Student: The target is an HTH gntR-type domain-containing protein from a Chloroflexota bacterium, with this sequence: MKMNKVDTEKAYHLLWERITSLELEPGEILDIAALADELGFSQTSIREALRLLIHDHLVEAPPRGLYVAGLKFSDLEKISTVRLNLETLAAQQAARHATKDDLVILQMLCEEIAQDTRELFTLDQRFHQAIAQAAHNNYLADTLQQLYGLSKRLWFLALPYLDFLPSAVKSHVNLVEAIRHQDETLSMEIMQKHIEEFYLKIKDVIQEKELVEKK

The starting nanobody is: QVQLQESGGGLVQPGGSLRLSCAASGFTDSIILMGWFRQAPGKEREFVAASNVIFGYTNYADSVKGRFTISTDNAKNTVYLQMNSLNSGDTAVYYCAAVTLPLSSSLVLRPNLYWGQGTQVTVSS

Folding the sequences together gives this model.
């Protein structure tokens, strides 16, 4: 039977969104037949989408079945450490390689004003995707997308307890101007501070509210 | 076929008003932003206004704040630019822009930028 790549991609995105938004909870069992029926895809398409999600570390496949990957507090620091360095590199490379069209996209995205923390995360996602694109290195962009999915679960877990973070919006505007002026060092510095501020805030909330298992 | 179609340009006297429209058709990806840029003869294309399709927020270039208003009709995938108190500095070709997130990528969600063909606005006595 020939696999439908479009259906596999649609199933992947739907499952990715449900997992990263915590609609499918960490540790939840994933039944291929039930998901196929619910989402309206073939079992082959669901199976292939889940294989991609295993590669993303969002799904685990121990011998007894398929599960949404667990969340561990130690993962927050490990993911954030890698993300910090790669996003900082992406900002540097964007300052070096951004095209005029990249700058148009960044300009249109950077002046968004979030009304609450959920909107801030959505705007942040789109902005970081645009920075990664402006770096013009698909290996960097692909890796950052994977890390974003892993990070998003931890951020959404903390979401109900977060204060509004207007400084992150200002960081986006400053970063776009640094990139426009091809200032690699300033672009790196702004991105580094942006990621560190998010990490510290999320870490404090997760620890204070005991939102994941301690290890 | 992906298309952004501007309309509403024309000749207007200083102090007058125009309303530009841009209709988006043929898009299979999600449009997340729509906006307007303009290009005067001999100048670089410059930002005018943008609207976030999902949250409805707007922003404007300093040179047009208070005079121009961007709005959207999400049901029709159409963005409007109401331009009031026009002056000769507003003479330009106005381009519609749309930013999408491509849903067909299995691994990377990156924005794409699309442009309309432009509509001429001329402010002269």
């Amino acid at each position: 039977m020939k696999m439908n790549k479009v259906d596999t991609e649609k199933a992947y995105h739907l499952l990715w969104e449900r997992i990263t938004s915590l609609e499918l909870e960490p540790g939840e069992i994933l039944d291929i037949a039930a998901l196929a029926d619910e989402l309206g895809f073939s079992q082959t398409s669901i199976r292939e989408a889940l294989r991609l999600l295993i590669h993303d570390h969002l799904v685990e496949a121990p011998p007894r079945g398929l599960y949404v990957a667990g969340l561990k507090f130690s993962d927050l620091e490990k993911i954030s450490t890698v993300r910090l360095n790669l996003e900082t590199l992406a900002a540097q490379q964007a300052a070096r390689h951004a095209t005029k069209d990249d700058l148009v996209i960044l300009q249109m995205l950077c002046e968004e004003i979030a009304q609450d923390t959920r909107e801030l995360f959505t705007l942040d996602q789109r902005f970081h995707q645009a920075i990664a694109q402006a770096a013009h290195n698909n290996y960097l962009a692909d890796t950052l997308q994977q890390l974003y999915g892993l990070s998003k679960r931890l951020w959404f877990l903390a979401l109900p307890y977060l204060d509004f973070l207007p400084s992150a919006v200002k960081s986006h505007v400053n970063l776009v101007e640094a990139i426009r002026h091809q200032d690699e060092t300033l672009s790196m510095e702004i991105m580094q501070k942006h990621i560190e501020e998010f990490y510290l805030k999320i870490k404090d909330v997760i620890q204070e509210k005991e939102l994941v298992e301690k290890k | 076929q992906v298309q952004l179609q501007e309309s509403g340009g024309g000749l207007v006297q200083p102090g007058g008003s125009l309303r530009l429209s841009c209709a988006a058709s043929g898009f299979t990806d999600s449009i997340i932003l729509m906006g307007w840029f303009r290009q005067a003869p001999g100048k670089e294309r410059e930002f005018v206004a943008a609207s976030n399709v999902i949250f409805g927020y707007t922003n404007y270039a300093d040179s047009v704040k208070g005079r121009f208003t961007i709005s959207t009709d999400n049901a029709k995938n159409t963005v409007y630019l109401q331009m009031n108190s026009l002056n000769s500095g507003d003479t330009a070709v106005y381009y519609c822009a749309a930013v999408t997130l491509p849903l067909s990528s299995s691994l990377v969600l990156r924005p794409n930028l699309y442009w309309g063909q432009g509509t001429q606005v001329t402010v002269s006595s």

Tutor: Every structure and outcome here comes from a computer prediction of the complex, and none is measured.

Student: Numbering sequentially along each chain, what does the binder replacement L113F do?

Tutor: L113, in CDR3, rests against the target's D101, V104 and I105. The mutant is expected to be a much weaker binder, so the start remains the baseline. It cannot be placed reliably on the target, perhaps because a ring is too bulky for that helix surface.

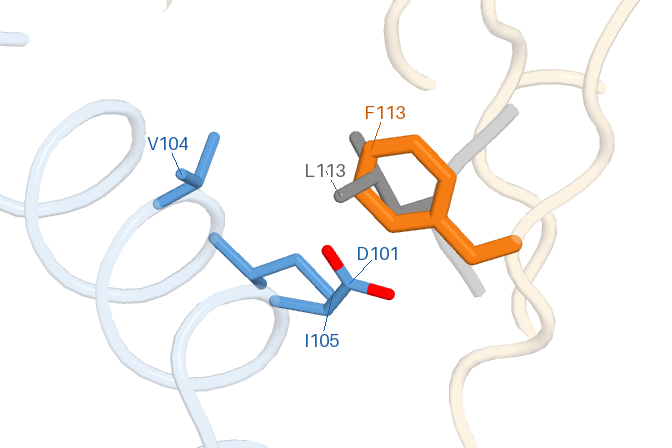
L113F beside D101, V104 and I105, with the old side chain gray, the new one orange and target residues blue. Each close-up shows one of several predicted models, with close polar atoms joined by dashes; the text follows the consensus of the predictions, so the two can differ.

Student: What about Y57S with S106I?

Tutor: Y57, in CDR2, touches target I113, Q115 and E119 and hydrogen-bonds to E119. S106, in CDR3, grazes target Y12 and H13. Predicted binding is about the same, and neither replacement is kept. S57 only brushes target E112 and I113, while I106 meets target E9, Y12 and L52, so the changes may offset each other.

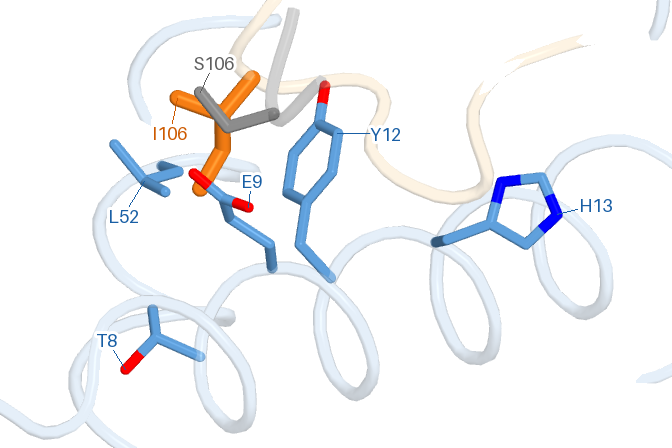
S106I with target E9, Y12, H13 and L52.

Student: And if Y57S is paired with G35F?

Tutor: Y57 starts with those same contacts, and G35, in CDR1, just reaches target M108. This is a large predicted loss, and the baseline stays. No dependable complex emerges. Since Y57S is tolerated in the previous pair, crowding by phenylalanine is a plausible cause, though it is not tested alone.

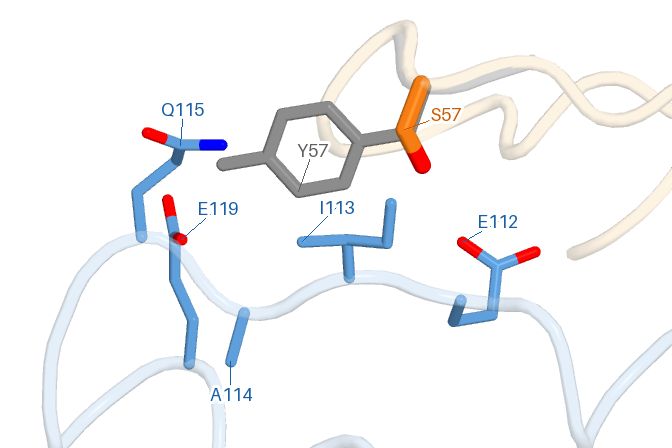
Y57S, laid onto the earlier design's pose, near target I113, Q115 and E119.

Student: How does L33V with L113Q fare?

Tutor: L33, in CDR1, lies against target M108, L109 and E112, and L113 against target D101, V104 and I105. A much weaker binder is expected, so both replacements are dropped. Its position on the target is uncertain. Shortening one leucine or making the other polar could each erode hydrophobic packing.

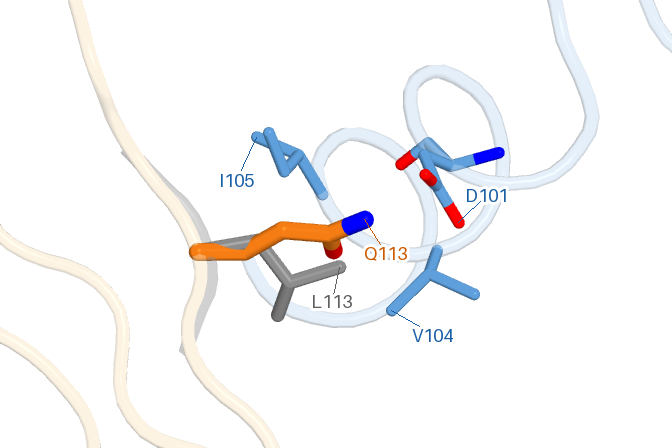
L113Q with target D101, V104 and I105.

Student: What happens with L113Y alone?

Tutor: It removes the same leucine from target D101, V104 and I105, and the predicted loss is large. The baseline is unchanged. There is no trustworthy arrangement to inspect, but tyrosine, like phenylalanine, may be too big here.

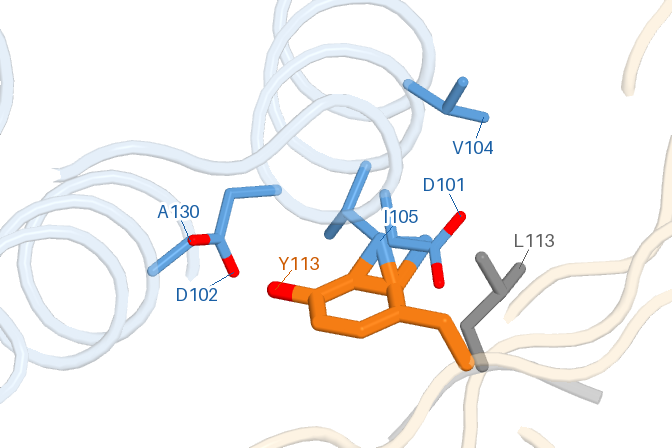
L113Y with target D101, V104, I105 and A130.

Student: And P111V with L113N?

Tutor: P111, in CDR3, sits on target I105 and A130, sharing I105 with the binder's L113. This mutant is also expected to be a far weaker binder and is set aside. Its placement is unresolved, and the two effects cannot be separated. Still, all the mutants at 113 fit a need for a medium-sized aliphatic side chain.

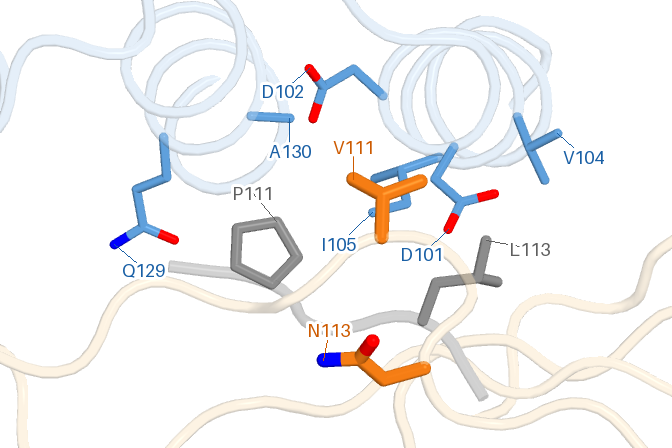
P111V and L113N, laid onto the earlier design's pose, near target V104, I105 and A130.

Student: What does L109Y do in the binder's CDR3?

Tutor: The leucine touches target Q129. The result is a large predicted gain, and this mutant becomes the baseline. Y109 spans target R126, Q129 and A130, so the broader side chain probably covers that helix better. CDR2 contacts shift too: Y57 trades target Q115 for L123, N59 hydrogen-bonds to the backbone of target C110, and N52 loses its hold on target E112.

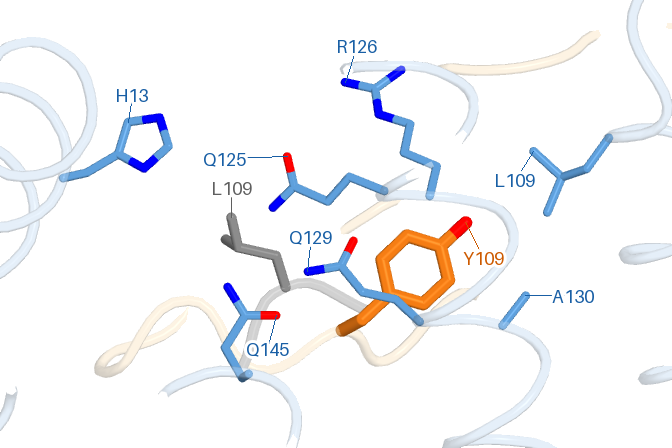
L109Y with target R126, Q129 and A130.

Student: From there, what about I54D with V108T?

Tutor: I54, in CDR2, skims target R126, and V108, in CDR3, now makes only light contact with target D142. The mutant is expected to be a stronger binder, and both replacements carry forward. D54 forms a salt bridge with R126, and T108 hydrogen-bonds to D142. Each gives a charged target residue a polar partner in place of a hydrophobic one, so either or both may help.

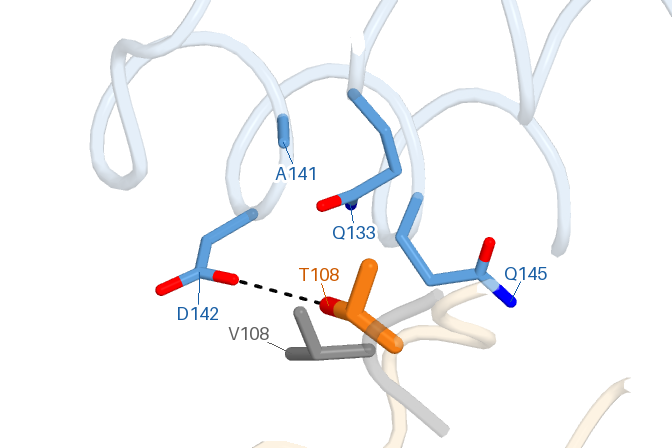
V108T with target Q133, A141, D142 and Q145.

Student: How does D54N compare?

Tutor: D54 holds that salt bridge with target R126. Replacing it brings a predicted loss, so aspartate stays. N54 still hydrogen-bonds to the arginine and is nearly the same shape, which suggests that the negative charge itself matters.

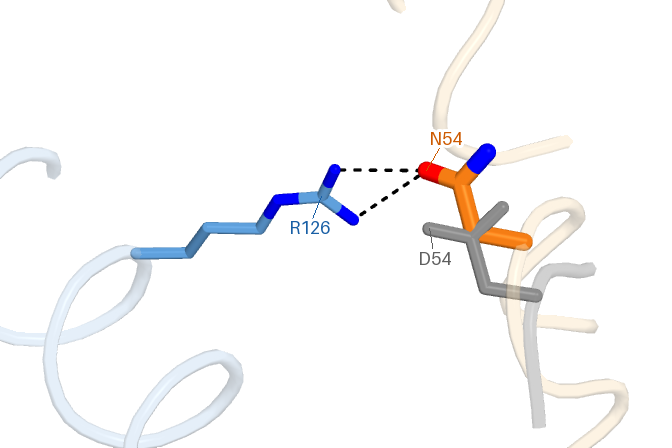
D54N beside target R126.

Student: What about L33D?

Tutor: In this baseline, L33 rests on target M108 and L109. Predicted binding hardly moves, and leucine is retained. D33 puts a negative charge near target E112, and the binder's L101 loses contact with target R126. Both look unfavorable, so the contacts do not explain this tolerance.

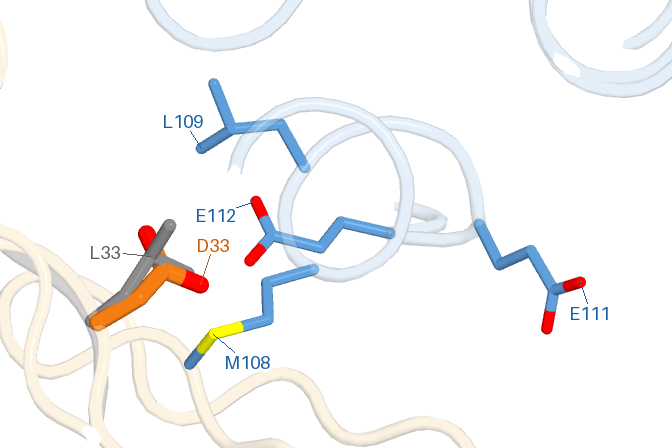
L33D with target M108, L109 and E112.

Student: And V99I together with L101Y?

Tutor: Both are in CDR3, V99 against target I105 and M108, and L101 against target R126. There is no clear predicted gain or loss, so the baseline stands. I99 keeps the same partners, while Y101 touches target R126 and Q129 and hydrogen-bonds to the R126 backbone. Elsewhere L33 regains target E112, but A50 leaves target M108 and L107 leaves target Y12, which may cancel any benefit.

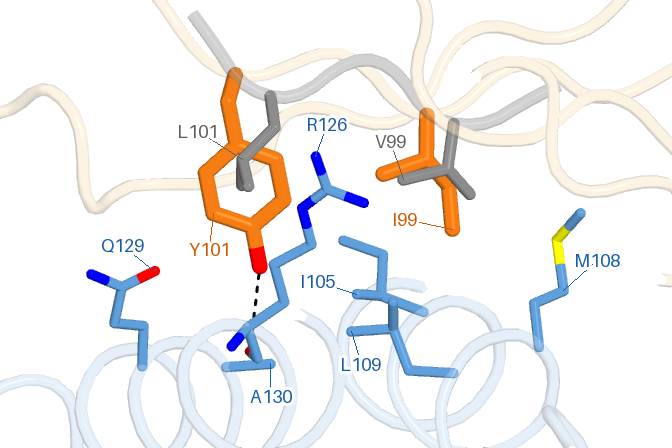
L101Y and V99I with target I105, M108, R126 and Q129.

Student: What if L101Y comes with N52S and Y57R?

Tutor: L101 touches target R126, and N52, in CDR2, grazes target L123 and R126. Y57 lies against target I113, A114, E119 and L123, with a hydrogen bond to E119. Together the replacements give a predicted gain, and all three enter the baseline.

S52 hydrogen-bonds to target E112. R57 makes a salt bridge with target E119 and hydrogen-bonds to target Q115 and the I113 backbone. Y101 repeats its contacts from the previous mutant. Since that one shows no gain, the CDR2 pair may be responsible, with a hydroxyl and a positive charge suiting this acidic patch, but no replacement is isolated.

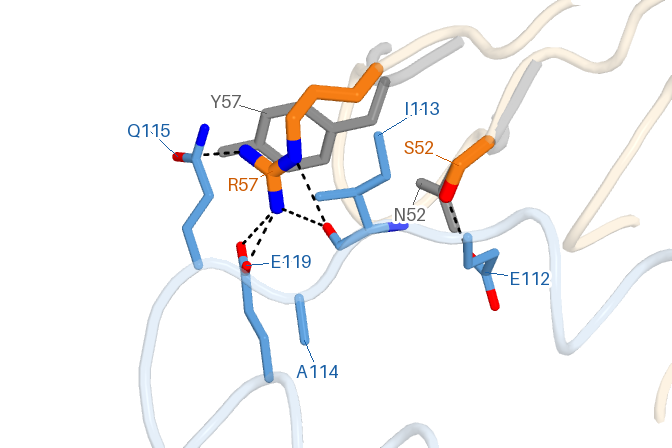
Y57R and N52S near target E112, I113, Q115 and E119, with the old binder laid onto the new pose.

Student: How does Y109W turn out?

Tutor: By now the binder's Y109 touches target Q129 and Q145. Expected binding is essentially level, and tyrosine stays. W109 keeps Q145 and exchanges Q129 for target H13 and W16. This area seems roomy enough for either aromatic ring, with no evident reward for the larger one.

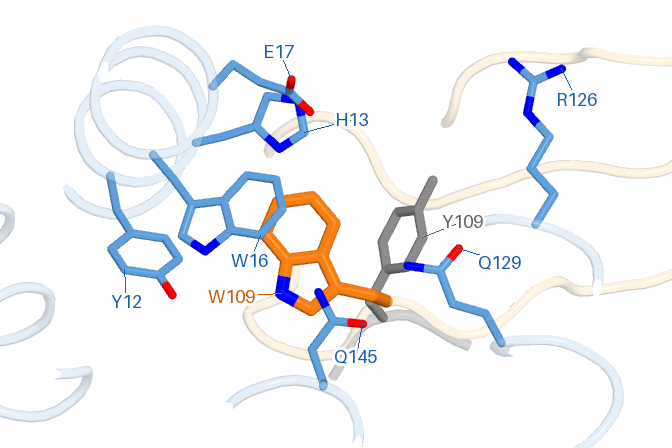
Y109W with target H13, W16, Q129 and Q145.

Student: What does P102S do?

Tutor: P102, in CDR3, has no consistent contact with the target. The mutant is expected to be a stronger binder and becomes the baseline. S102 has no consistent contact either, so the effect appears indirect. Removing proline's backbone constraint may let the loop settle differently: S106 gains a hydrogen bond to target D142, and A97 meets target M108. R57 also adds packing against target I113, while S105 and R110 lose contact with target Y12 and N138, respectively.

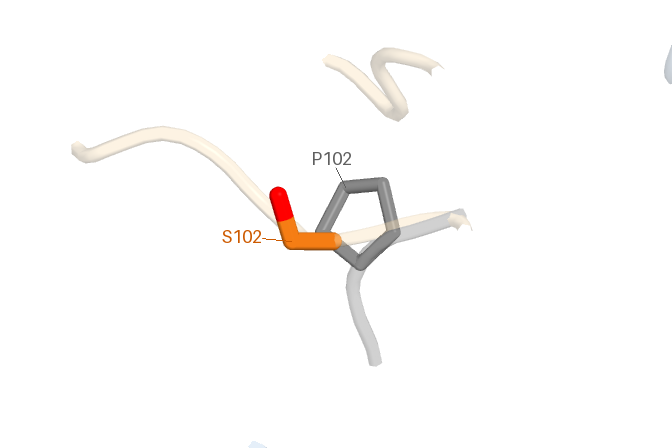
P102S, with no target residue close enough to be drawn.

Student: And F55I, L107W and R110H together?

Tutor: F55, in CDR2, nestles among target E112, A114, E119, T122 and L123. In CDR3, L107 touches target Y12 and L52, and R110 has a hydrogen bond to target Q133 and a salt bridge with target D142. The outcome is a predicted loss, so none is kept.

I55 no longer reaches E112 or A114, and H110 merely rests against Q133, without either polar link. W107 adds target T8 and E9. Hydrogen bonds from R57 to target Q115 and from W115 to target D101 also disappear. Losing the ring at 55 or the charge at 110 could explain the result, though W107 may contribute too.

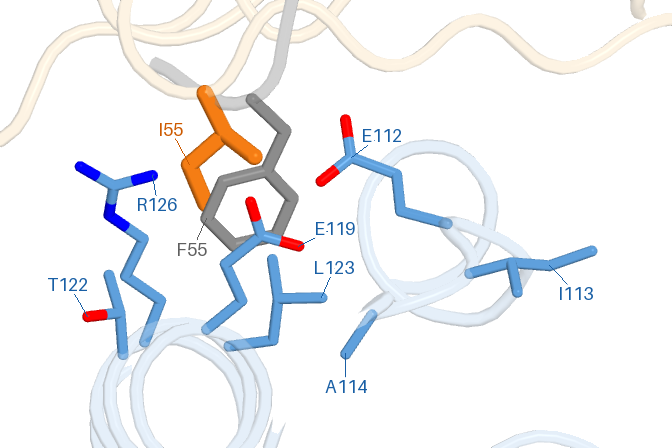
F55I with target E112, A114, E119, T122 and L123.

Student: Which design is best overall?

Tutor: It carries N52S, I54D, Y57R, L101Y, P102S, V108T and L109Y. Its interface is modelled with confidence, and it is expected to be a much stronger binder than the start. Its sequence is: QVQLQESGGGLVQPGGSLRLSCAASGFTDSIILMGWFRQAPGKEREFVAASSVDFGRTNYADSVKGRFTISTDNAKNTVYLQMNSLNSGDTAVYYCAAVTYSLSSSLTYRPNLYWGQGTQVTVSS

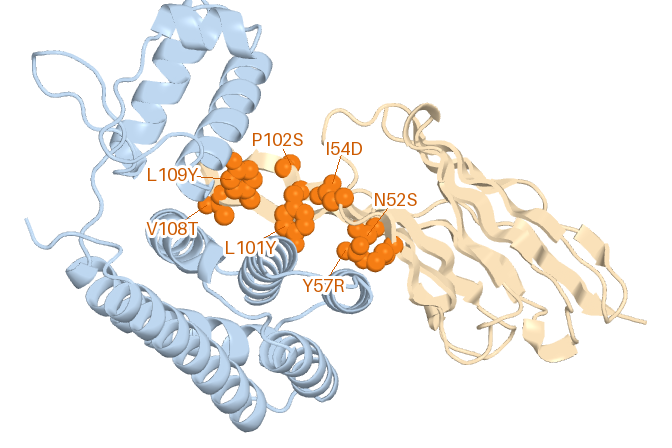
The whole final complex, with the target pale blue, the binder pale orange and side chains that differ from the start as orange spheres.

Student: What does this target want from a binder?

Tutor: The predictions favor hydrophobic cover over target V104, I105 and M108, supplied by the binder's F37, V99, P111, L113 and W115. Leucine looks safest at 113, where aromatic replacements alone, and polar ones in pairs, bring large predicted losses. Bulk at 35 is also suspect.

Around that patch, they favor complementary polar groups: aspartate at 54 for target R126, serine at 52 for target E112, arginine at 57 for target E119, and threonine at 108 and arginine at 110 for target D142. Of these, only position 54 is tested alone, and its charge appears worth keeping.

They also favor an aromatic ring at binder position 109, which ends up against target H13, W16 and Q145, and serine over proline at 102. They caution against giving up the binder's F55 and R110, although that evidence comes from a combined mutant.